# Mutations in a minibinder against phospholipase D

A tryptophan stands out on a helix of the target, phospholipase D, with a phenylalanine, an aspartate and an arginine close by and a methionine-bearing strand alongside. The binder for this site has 93 residues. The structures and binding effects described here may look convincing, but all are computed rather than measured.

Target sequence: MLFCYMGMIIDGKTAYILTANMTLSALGGSSSTTNREYGIVDTNAQDVQGAIDIFNADWDRKDVQVNGSNLVVSPINSRDAFLSLINGAQKSLIVEAEEMQDQQVEQALINAVKRGVAVQVVLPQPQSGSDSNQQGIDTITNGGVKVRESSKLYMHAKMMVADSQKAFVGSENISTASFERNRELGVIIADGNVINTLQQTFQQDWNDSRGS

Starting binder: MKKDWESRKIKTKEELKKFLNEELPKIVKENDGEAKVKLELEKEGKKVLLKINAYKLKNGDLFAPVILEVDGKKARMFLPSDNFLENLESLVE

At the start, the binder's Trp5, Asn53, Pro65 and Ile67 gather around target Trp59, and its fifth strand forms backbone hydrogen bonds with target Gly7, Ile9 and Asp11. Each design mutates the current lead, meaning the best binder so far, and is compared with it.

1. p.Asn53Pro/p.Lys73Asp/p.Lys74Asn/p.Met77Phe versus the starting binder: predicted to be far worse. In the lead, Asn53 hydrogen-bonds to the backbone of target Trp59, Lys74 pairs with the backbone of target Asp11, and Met77 rests on target Met8. The mutant cannot be placed reliably, so its contacts are unknown. Proline lacks a backbone NH and may disrupt the third strand, but any of the four mutations could contribute.

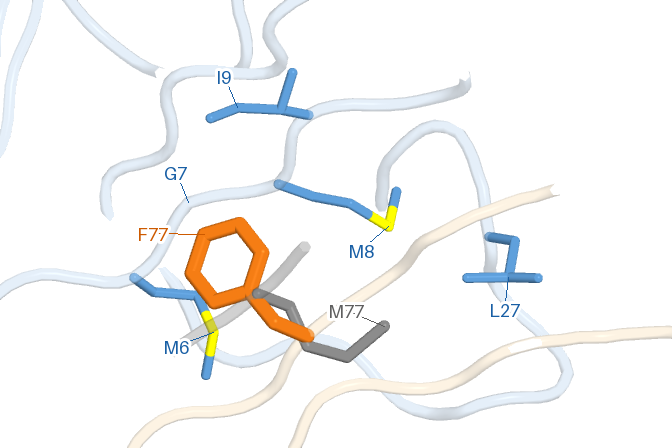
p.Met77Phe overlaid on the earlier pose, with the old side chain gray, the new one orange, and target residues including Gly7, Met8 and Ile9 blue. The close-ups each come from a single predicted structure, whose polar contacts are dashed; a bond that most other predictions lack is treated as absent in the text.

2. With p.Lys51Glu/p.Lys73Gln/p.Ala75Ser/p.Leu79Phe in place, predicted binding is about the same as for the current lead. Binder Gln73 gains contact with target Ile10 and a hydrogen bond to target Asp11, while Ser75 lies against target Met8 as alanine did. Binder positions 51 and 79 remain marginal. The new bond may merely replace one to water, and the mutations are not kept.

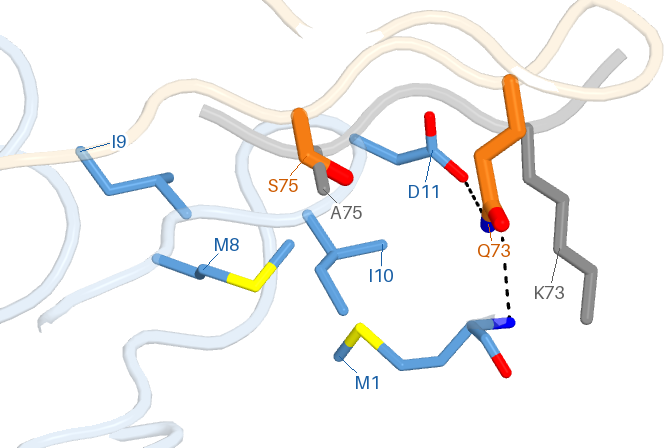
p.Ala75Ser and p.Lys73Gln beside target Met8, Ile10 and Asp11.

3. Status of p.Pro65Val/p.Lys74Asn/p.Leu91Ile: predicted affinity greatly diminished versus the current lead. Pro65, on the binder's fourth strand, normally nestles against target Phe55, Asp58 and Trp59, whereas Leu91 only grazes target Leu24. No dependable complex emerges. Branched valine may fit poorly against the helix, although p.Lys74Asn, shared with design 1, is also a suspect.

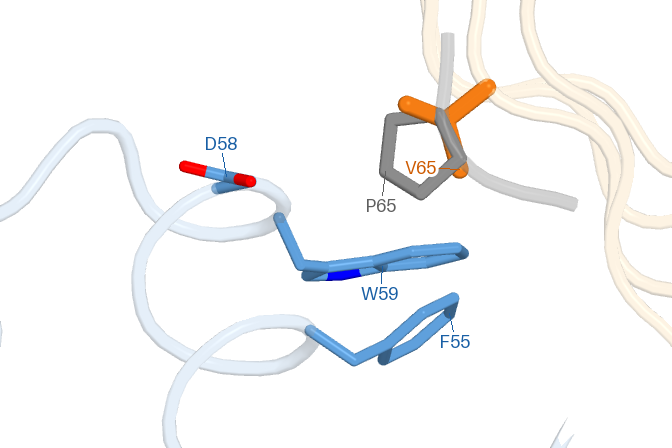
p.Pro65Val overlaid on the earlier pose, with target Phe55, Asp58 and Trp59.

4. p.Val66Trp in the binder: predicted to bind far more poorly than the current lead. The fourth-strand valine has little contact with target Phe55 and Trp59, yet this mutation alone leaves the binding arrangement uncertain. Strand side chains alternate sides, and both its neighbors face the target helix, so a bulky indole here may crowd the binder's own core.

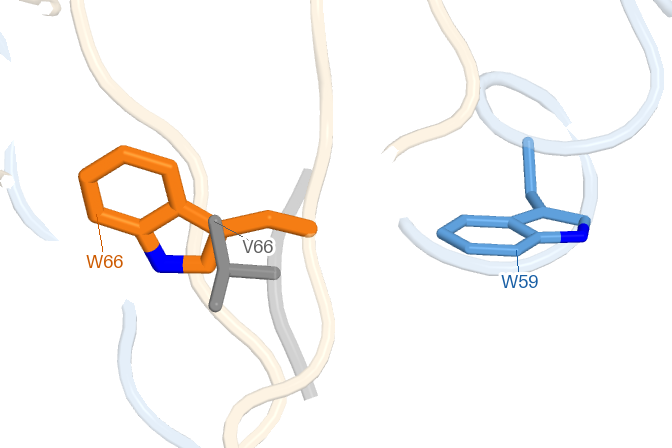
p.Val66Trp with target Trp59.

5. Following p.Ala54Asp/p.Pro65Gln/p.Leu68Ile, the binder is expected to hold the target much less tightly. The mutations replace an alanine at the edge of target Arg61, the proline against the helix, and a leucine touching target Leu24. The new placement is too uncertain to interpret. Glutamine may be too large for binder position 65, but its effect is not isolated.

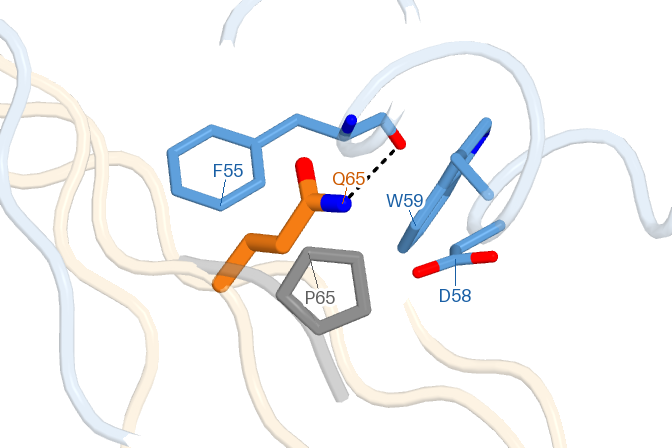
p.Pro65Gln with target Phe55, Asp58 and Trp59.

6. The upshot for p.Pro65Gly/p.Leu68Glu/p.Lys73Ile/p.Arg76Glu: modelled binding is about the same. Binder Gly65 only brushes the helix and Glu68 leaves target Leu24, but Glu76 retains the backbone bond to target Ile9. In a shifted pose, binder Ile73 meets target Asp11, and binder Asn87 bonds to the backbone of target Met22. Gains may offset losses, and the lead is unchanged.

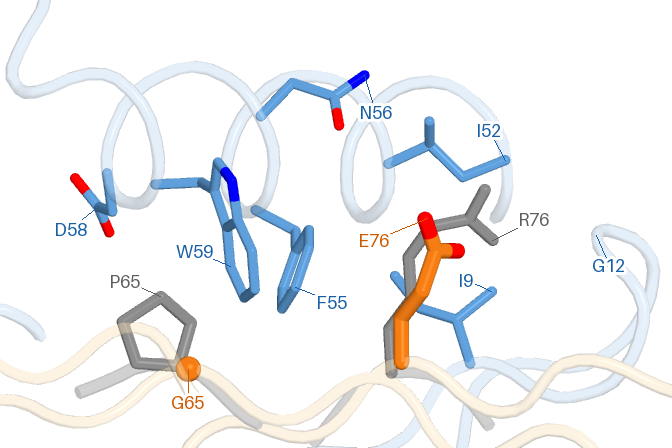
p.Arg76Glu and p.Pro65Gly with target Ile9, Phe55, Asp58 and Trp59.

7. p.Met77Ile versus the current lead: predicted to be better. Methionine rested on target Met8, whereas isoleucine only skims target Gly7, Met8 and Phe55. The binder shifts, bringing its Arg76 against target Ile52. The contacts at position 77 do not explain the gain, which may come from the repositioning or from isoleucine's preference for strands. This design becomes the lead.

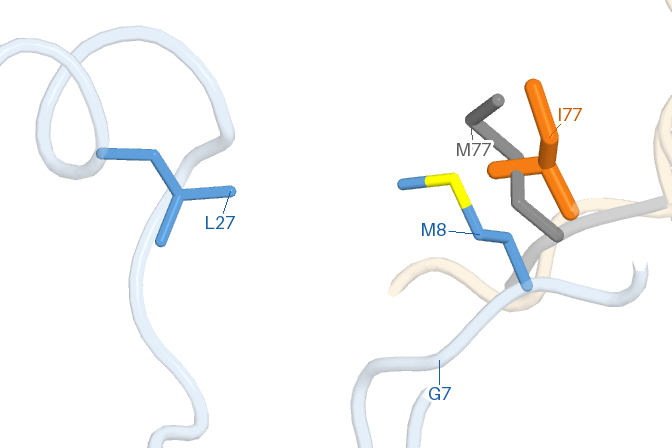
p.Met77Ile with target Gly7, Met8 and Leu27.

8. With p.Asn59Ser/p.Phe63Tyr/p.Pro80Gln in place, computed binding is stronger than for the current lead. The old residues lay near target Leu2, Phe3 and Asn21, respectively. After another shift, Ser59 in a binder loop pairs with the backbone of target Arg181 and hydrogen-bonds to target Asn182. Binder Tyr63 contacts target Met6 and Arg183 and bonds to target Asp58, presumably through its added hydroxyl. Binder Gln80 forms a backbone bond with target Cys4, perhaps using the NH that proline lacked. The credit cannot be divided, and all three mutations carry forward.

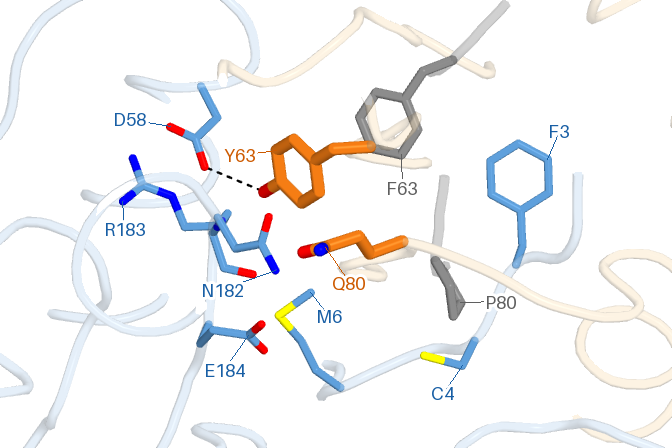
p.Pro80Gln and p.Phe63Tyr with target Cys4, Met6, Asp58, Asn182 and Arg183.

9. Status of p.Tyr63Glu/p.Ile67Phe/p.Arg76Tyr/p.Gln80Phe: predicted affinity sharply reduced versus the current lead. There is no trustworthy structure to inspect. Glutamate would put a negative charge where tyrosine bonded to target Asp58, which is also negative. New rings at binder positions 67 and 76 could additionally crowd target Phe55, which both old side chains touched.

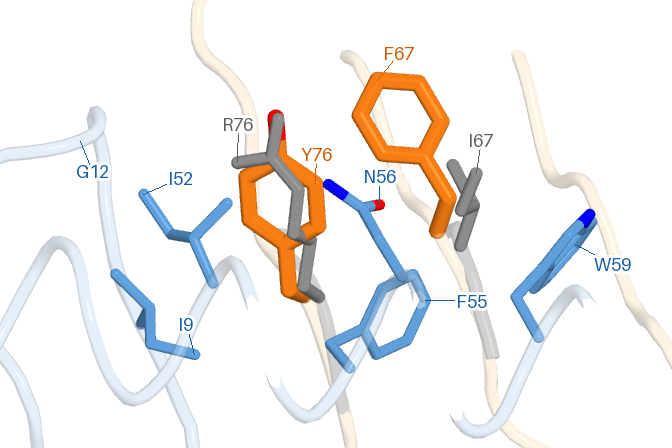
p.Arg76Tyr and p.Ile67Phe with target Ile9, Ile52, Phe55 and Trp59.

10. p.Lys58Asp/p.Tyr63Arg/p.Phe78Lys/p.Asn87Val in the binder: expected to bind far more poorly than the current lead. Binder Phe78 sat among target Met6, Ile9, Ile54, Phe55 and Leu185 and bonded to the strand backbone. Lysine gives this up for target Arg183 as the binder moves. Binder Arg63 loses the bond to target Asp58 and approaches the like charge of target Arg183, while binder Asp58 loses contact with target Arg181. Vacating the hydrophobic patch is plausibly a major cost.

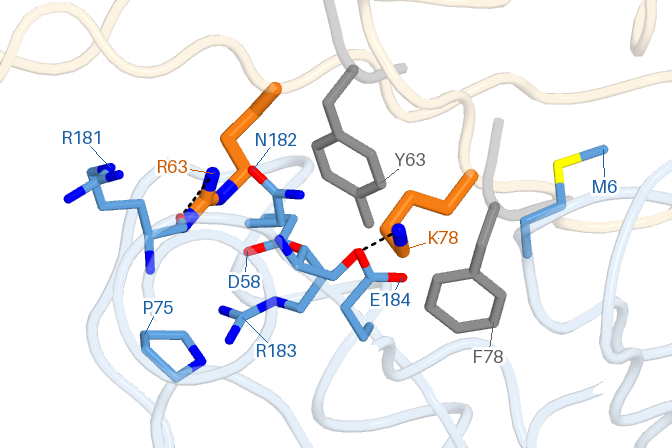
p.Phe78Lys and p.Tyr63Arg with target Met6, Asp58, Arg181 and Arg183.

11. Following p.Ile67Met/p.Arg76Ser/p.Leu79Glu, the binder is predicted to bind much less tightly. Its Met67 and Ser76 keep the same target partners as before, but Glu79 only grazes target Tyr5, where leucine made firm contact. The backbone bond between binder Ser59 and target Arg181 also disappears. Poorer hydrophobic packing may contribute, though the contacts only partly explain so large a drop.

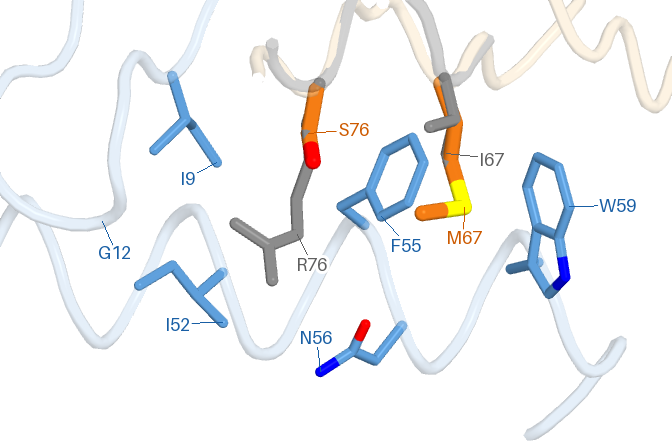
p.Arg76Ser and p.Ile67Met with target Ile9, Phe55 and Trp59.

12. The upshot for p.Ser90Lys: modelled binding is worse. Neither side chain at this loop position makes lasting contact with the target. Elsewhere, binder Ala75 gains target Met8, but binder Ser59 loses its backbone bond to target Arg181, and binder Asn87 leaves target Tyr5 and Met22. The effect appears indirect, and its cause is unclear.

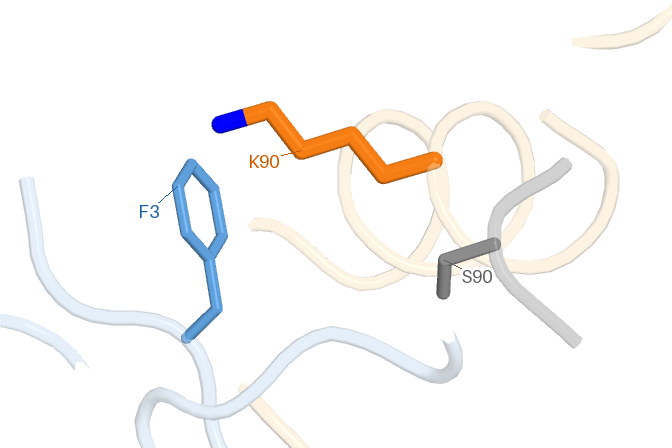
p.Ser90Lys with target Phe3, the old binder overlaid on the new pose.

13. p.Asn53Ser/p.Lys58Glu/p.Pro65Asp/p.Ser81Ala versus the current lead: predicted to be far worse. In the lead, Asn53 bonds to target Trp59 and Arg61, Lys58 lies against target Arg181, and Ser81 meets target Phe3. The mutant finds no convincing placement. Aspartate at binder position 65 is a plausible culprit, since it would face two aromatic rings and the negative charge of target Asp58.

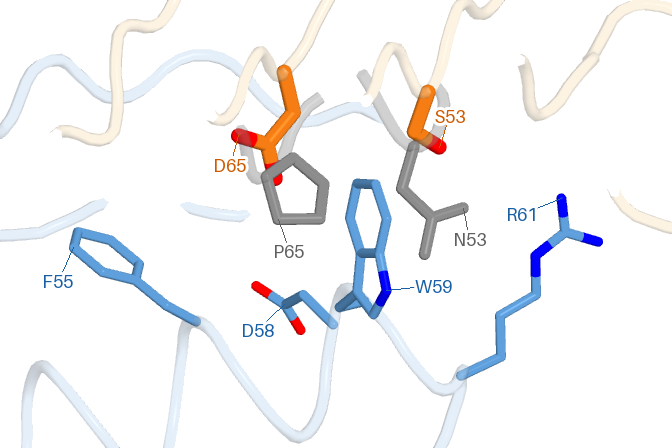
p.Pro65Asp and p.Asn53Ser with target Phe55, Asp58, Trp59 and Arg61.

14. With p.Lys73Gln/p.Arg76Trp/p.Gln80Asp/p.Asp82Gly in place, computed binding is much weaker than for the current lead. Binder Trp76 preserves arginine's contacts and also touches target Ile52. However, binder positions 80 and 82 lose their backbone bonds to target Cys4 and Leu2, and Ser59 loses its bond to target Arg181. The new Asp80 sits near target Glu184, so repulsion may add to these losses.

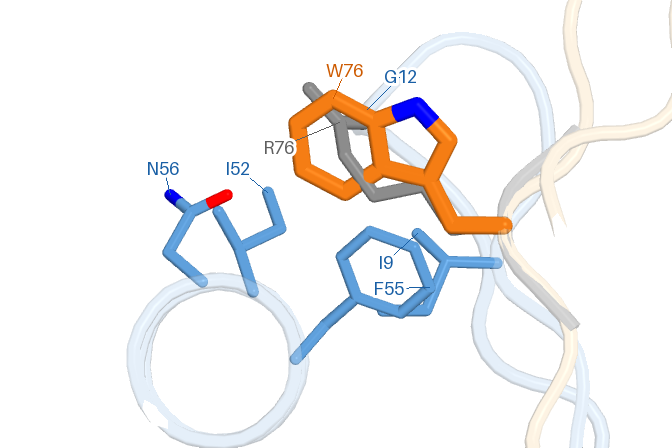
p.Arg76Trp with target Ile9, Ile52 and Phe55.

15. Status of p.Asn53Ser/p.Gln80Pro/p.Asn87Asp: predicted affinity far below that of the current lead. Binder Ser53 still bonds to target Trp59 but no longer to Arg61, perhaps because it is shorter. Binder Pro80 rests on target Tyr5 without the bond to Cys4, and binder Asp87 withdraws from target Tyr5 and Met22. Binder Ser59 also parts from target Arg181, so the damage may be spread over several sites.

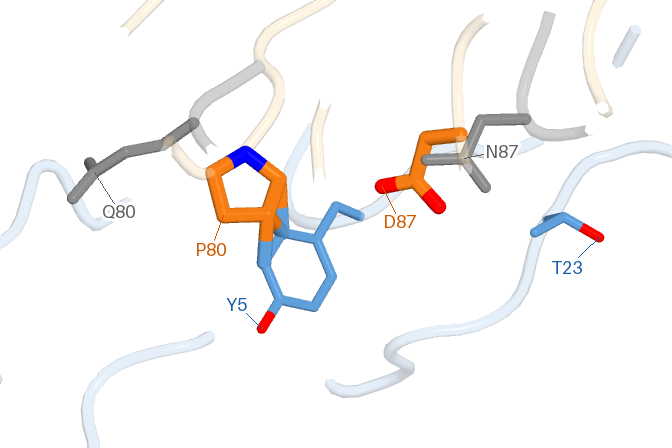
p.Asn87Asp and p.Gln80Pro with target Tyr5 and Thr23, the old binder overlaid on the new pose.

16. p.Glu44Asp/p.Lys51Glu/p.Asp61Lys/p.Ile77Trp in the binder: predicted to bind better than the current lead. Binder Ile77 lay against target Tyr5 in that lead, whereas tryptophan settles on target Met8, joined by binder Ala75. The gain comes despite some losses, including the backbone bond from binder Gln80 to target Cys4. Aromatic rings pack well against methionine, making Trp77 a plausible cause. The other three positions have little or no target contact, but their effects cannot be excluded. All four mutations carry forward.

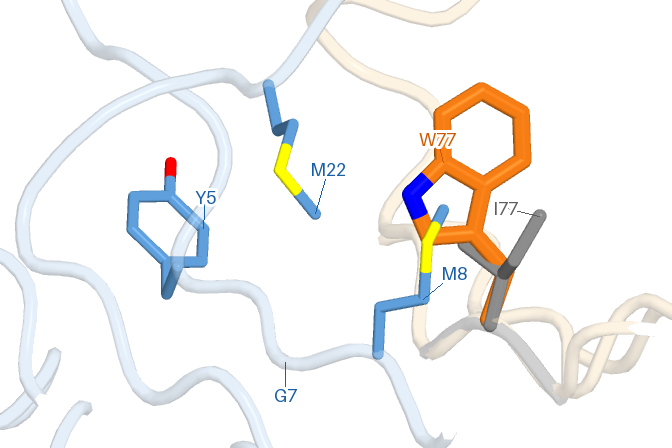
p.Ile77Trp with target Tyr5, Gly7, Met8 and Met22.

17. Following p.Glu34Val/p.Glu51Asp/p.Lys58Glu/p.Leu79Lys, the binder is expected to bind far less tightly. Its Lys79 gains a salt bridge to target Glu184, and its Asp51 meets target Trp59. However, target Arg61 loses both its salt bridge to binder Glu34 and its bond to the backbone of binder Ala54. Binder positions 58 and 59 also loosen from target Arg181. These losses apparently outweigh the new ion pair, and the mutations are dropped.

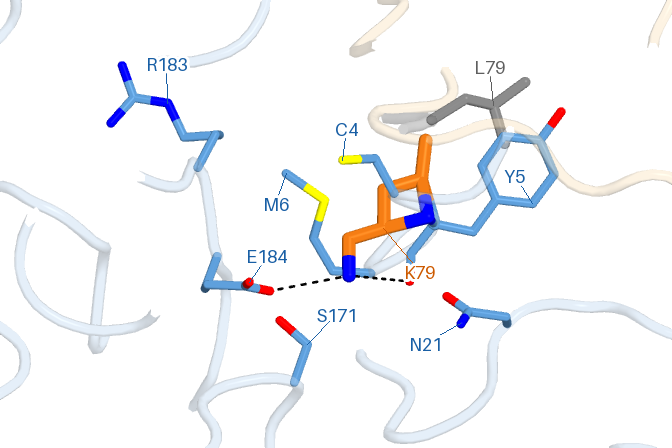
p.Leu79Lys with target Cys4, Met6 and Glu184.

Design 16 is the best overall and is predicted to bind far better than the start. It carries p.Glu44Asp/p.Lys51Glu/p.Asn59Ser/p.Asp61Lys/p.Phe63Tyr/p.Met77Trp/p.Pro80Gln.

Final binder: MKKDWESRKIKTKEELKKFLNEELPKIVKENDGEAKVKLELEKDGKKVLLEINAYKLKSGKLYAPVILEVDGKKARWFLQSDNFLENLESLVE

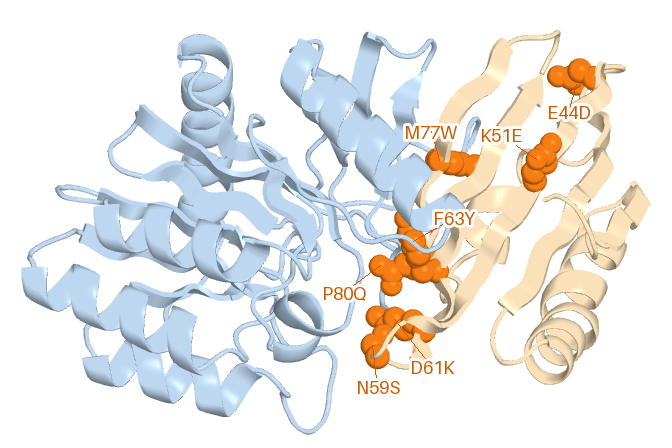
The whole final complex, with the target pale blue, the binder pale orange, and side chains that differ from the start as orange spheres.

The predictions favor a binder that pairs a strand with target Gly7 and Ile9 and covers the adjoining hydrophobic surface. Binder Phe78 lies among target Met6, Ile9 and Phe55, binder Pro65 and Ile67 cover target Phe55 and Trp59, and binder Trp77 meets target Met8. Position 77 follows no simple size rule: isoleucine helps on its own, while phenylalanine appears only in a much poorer combination.

Around this center, the predictions favor matched polar groups: binder Glu34 and Asn53 for target Arg61, binder Tyr63 for target Asp58, and uncharged binder Ser59 and Gln80 for the target loop from Arg181 to Arg183. Once established, the Ser59 backbone bond is lost in every poorer design whose contacts can be read.

The clearest things to avoid in the binder are tryptophan at 66 and lysine at 90, each tested alone. Combined mutations argue more tentatively against valine, glutamine or aspartate at 65, charges at 63, 78 or 79, and acidic residues at 58 or 80.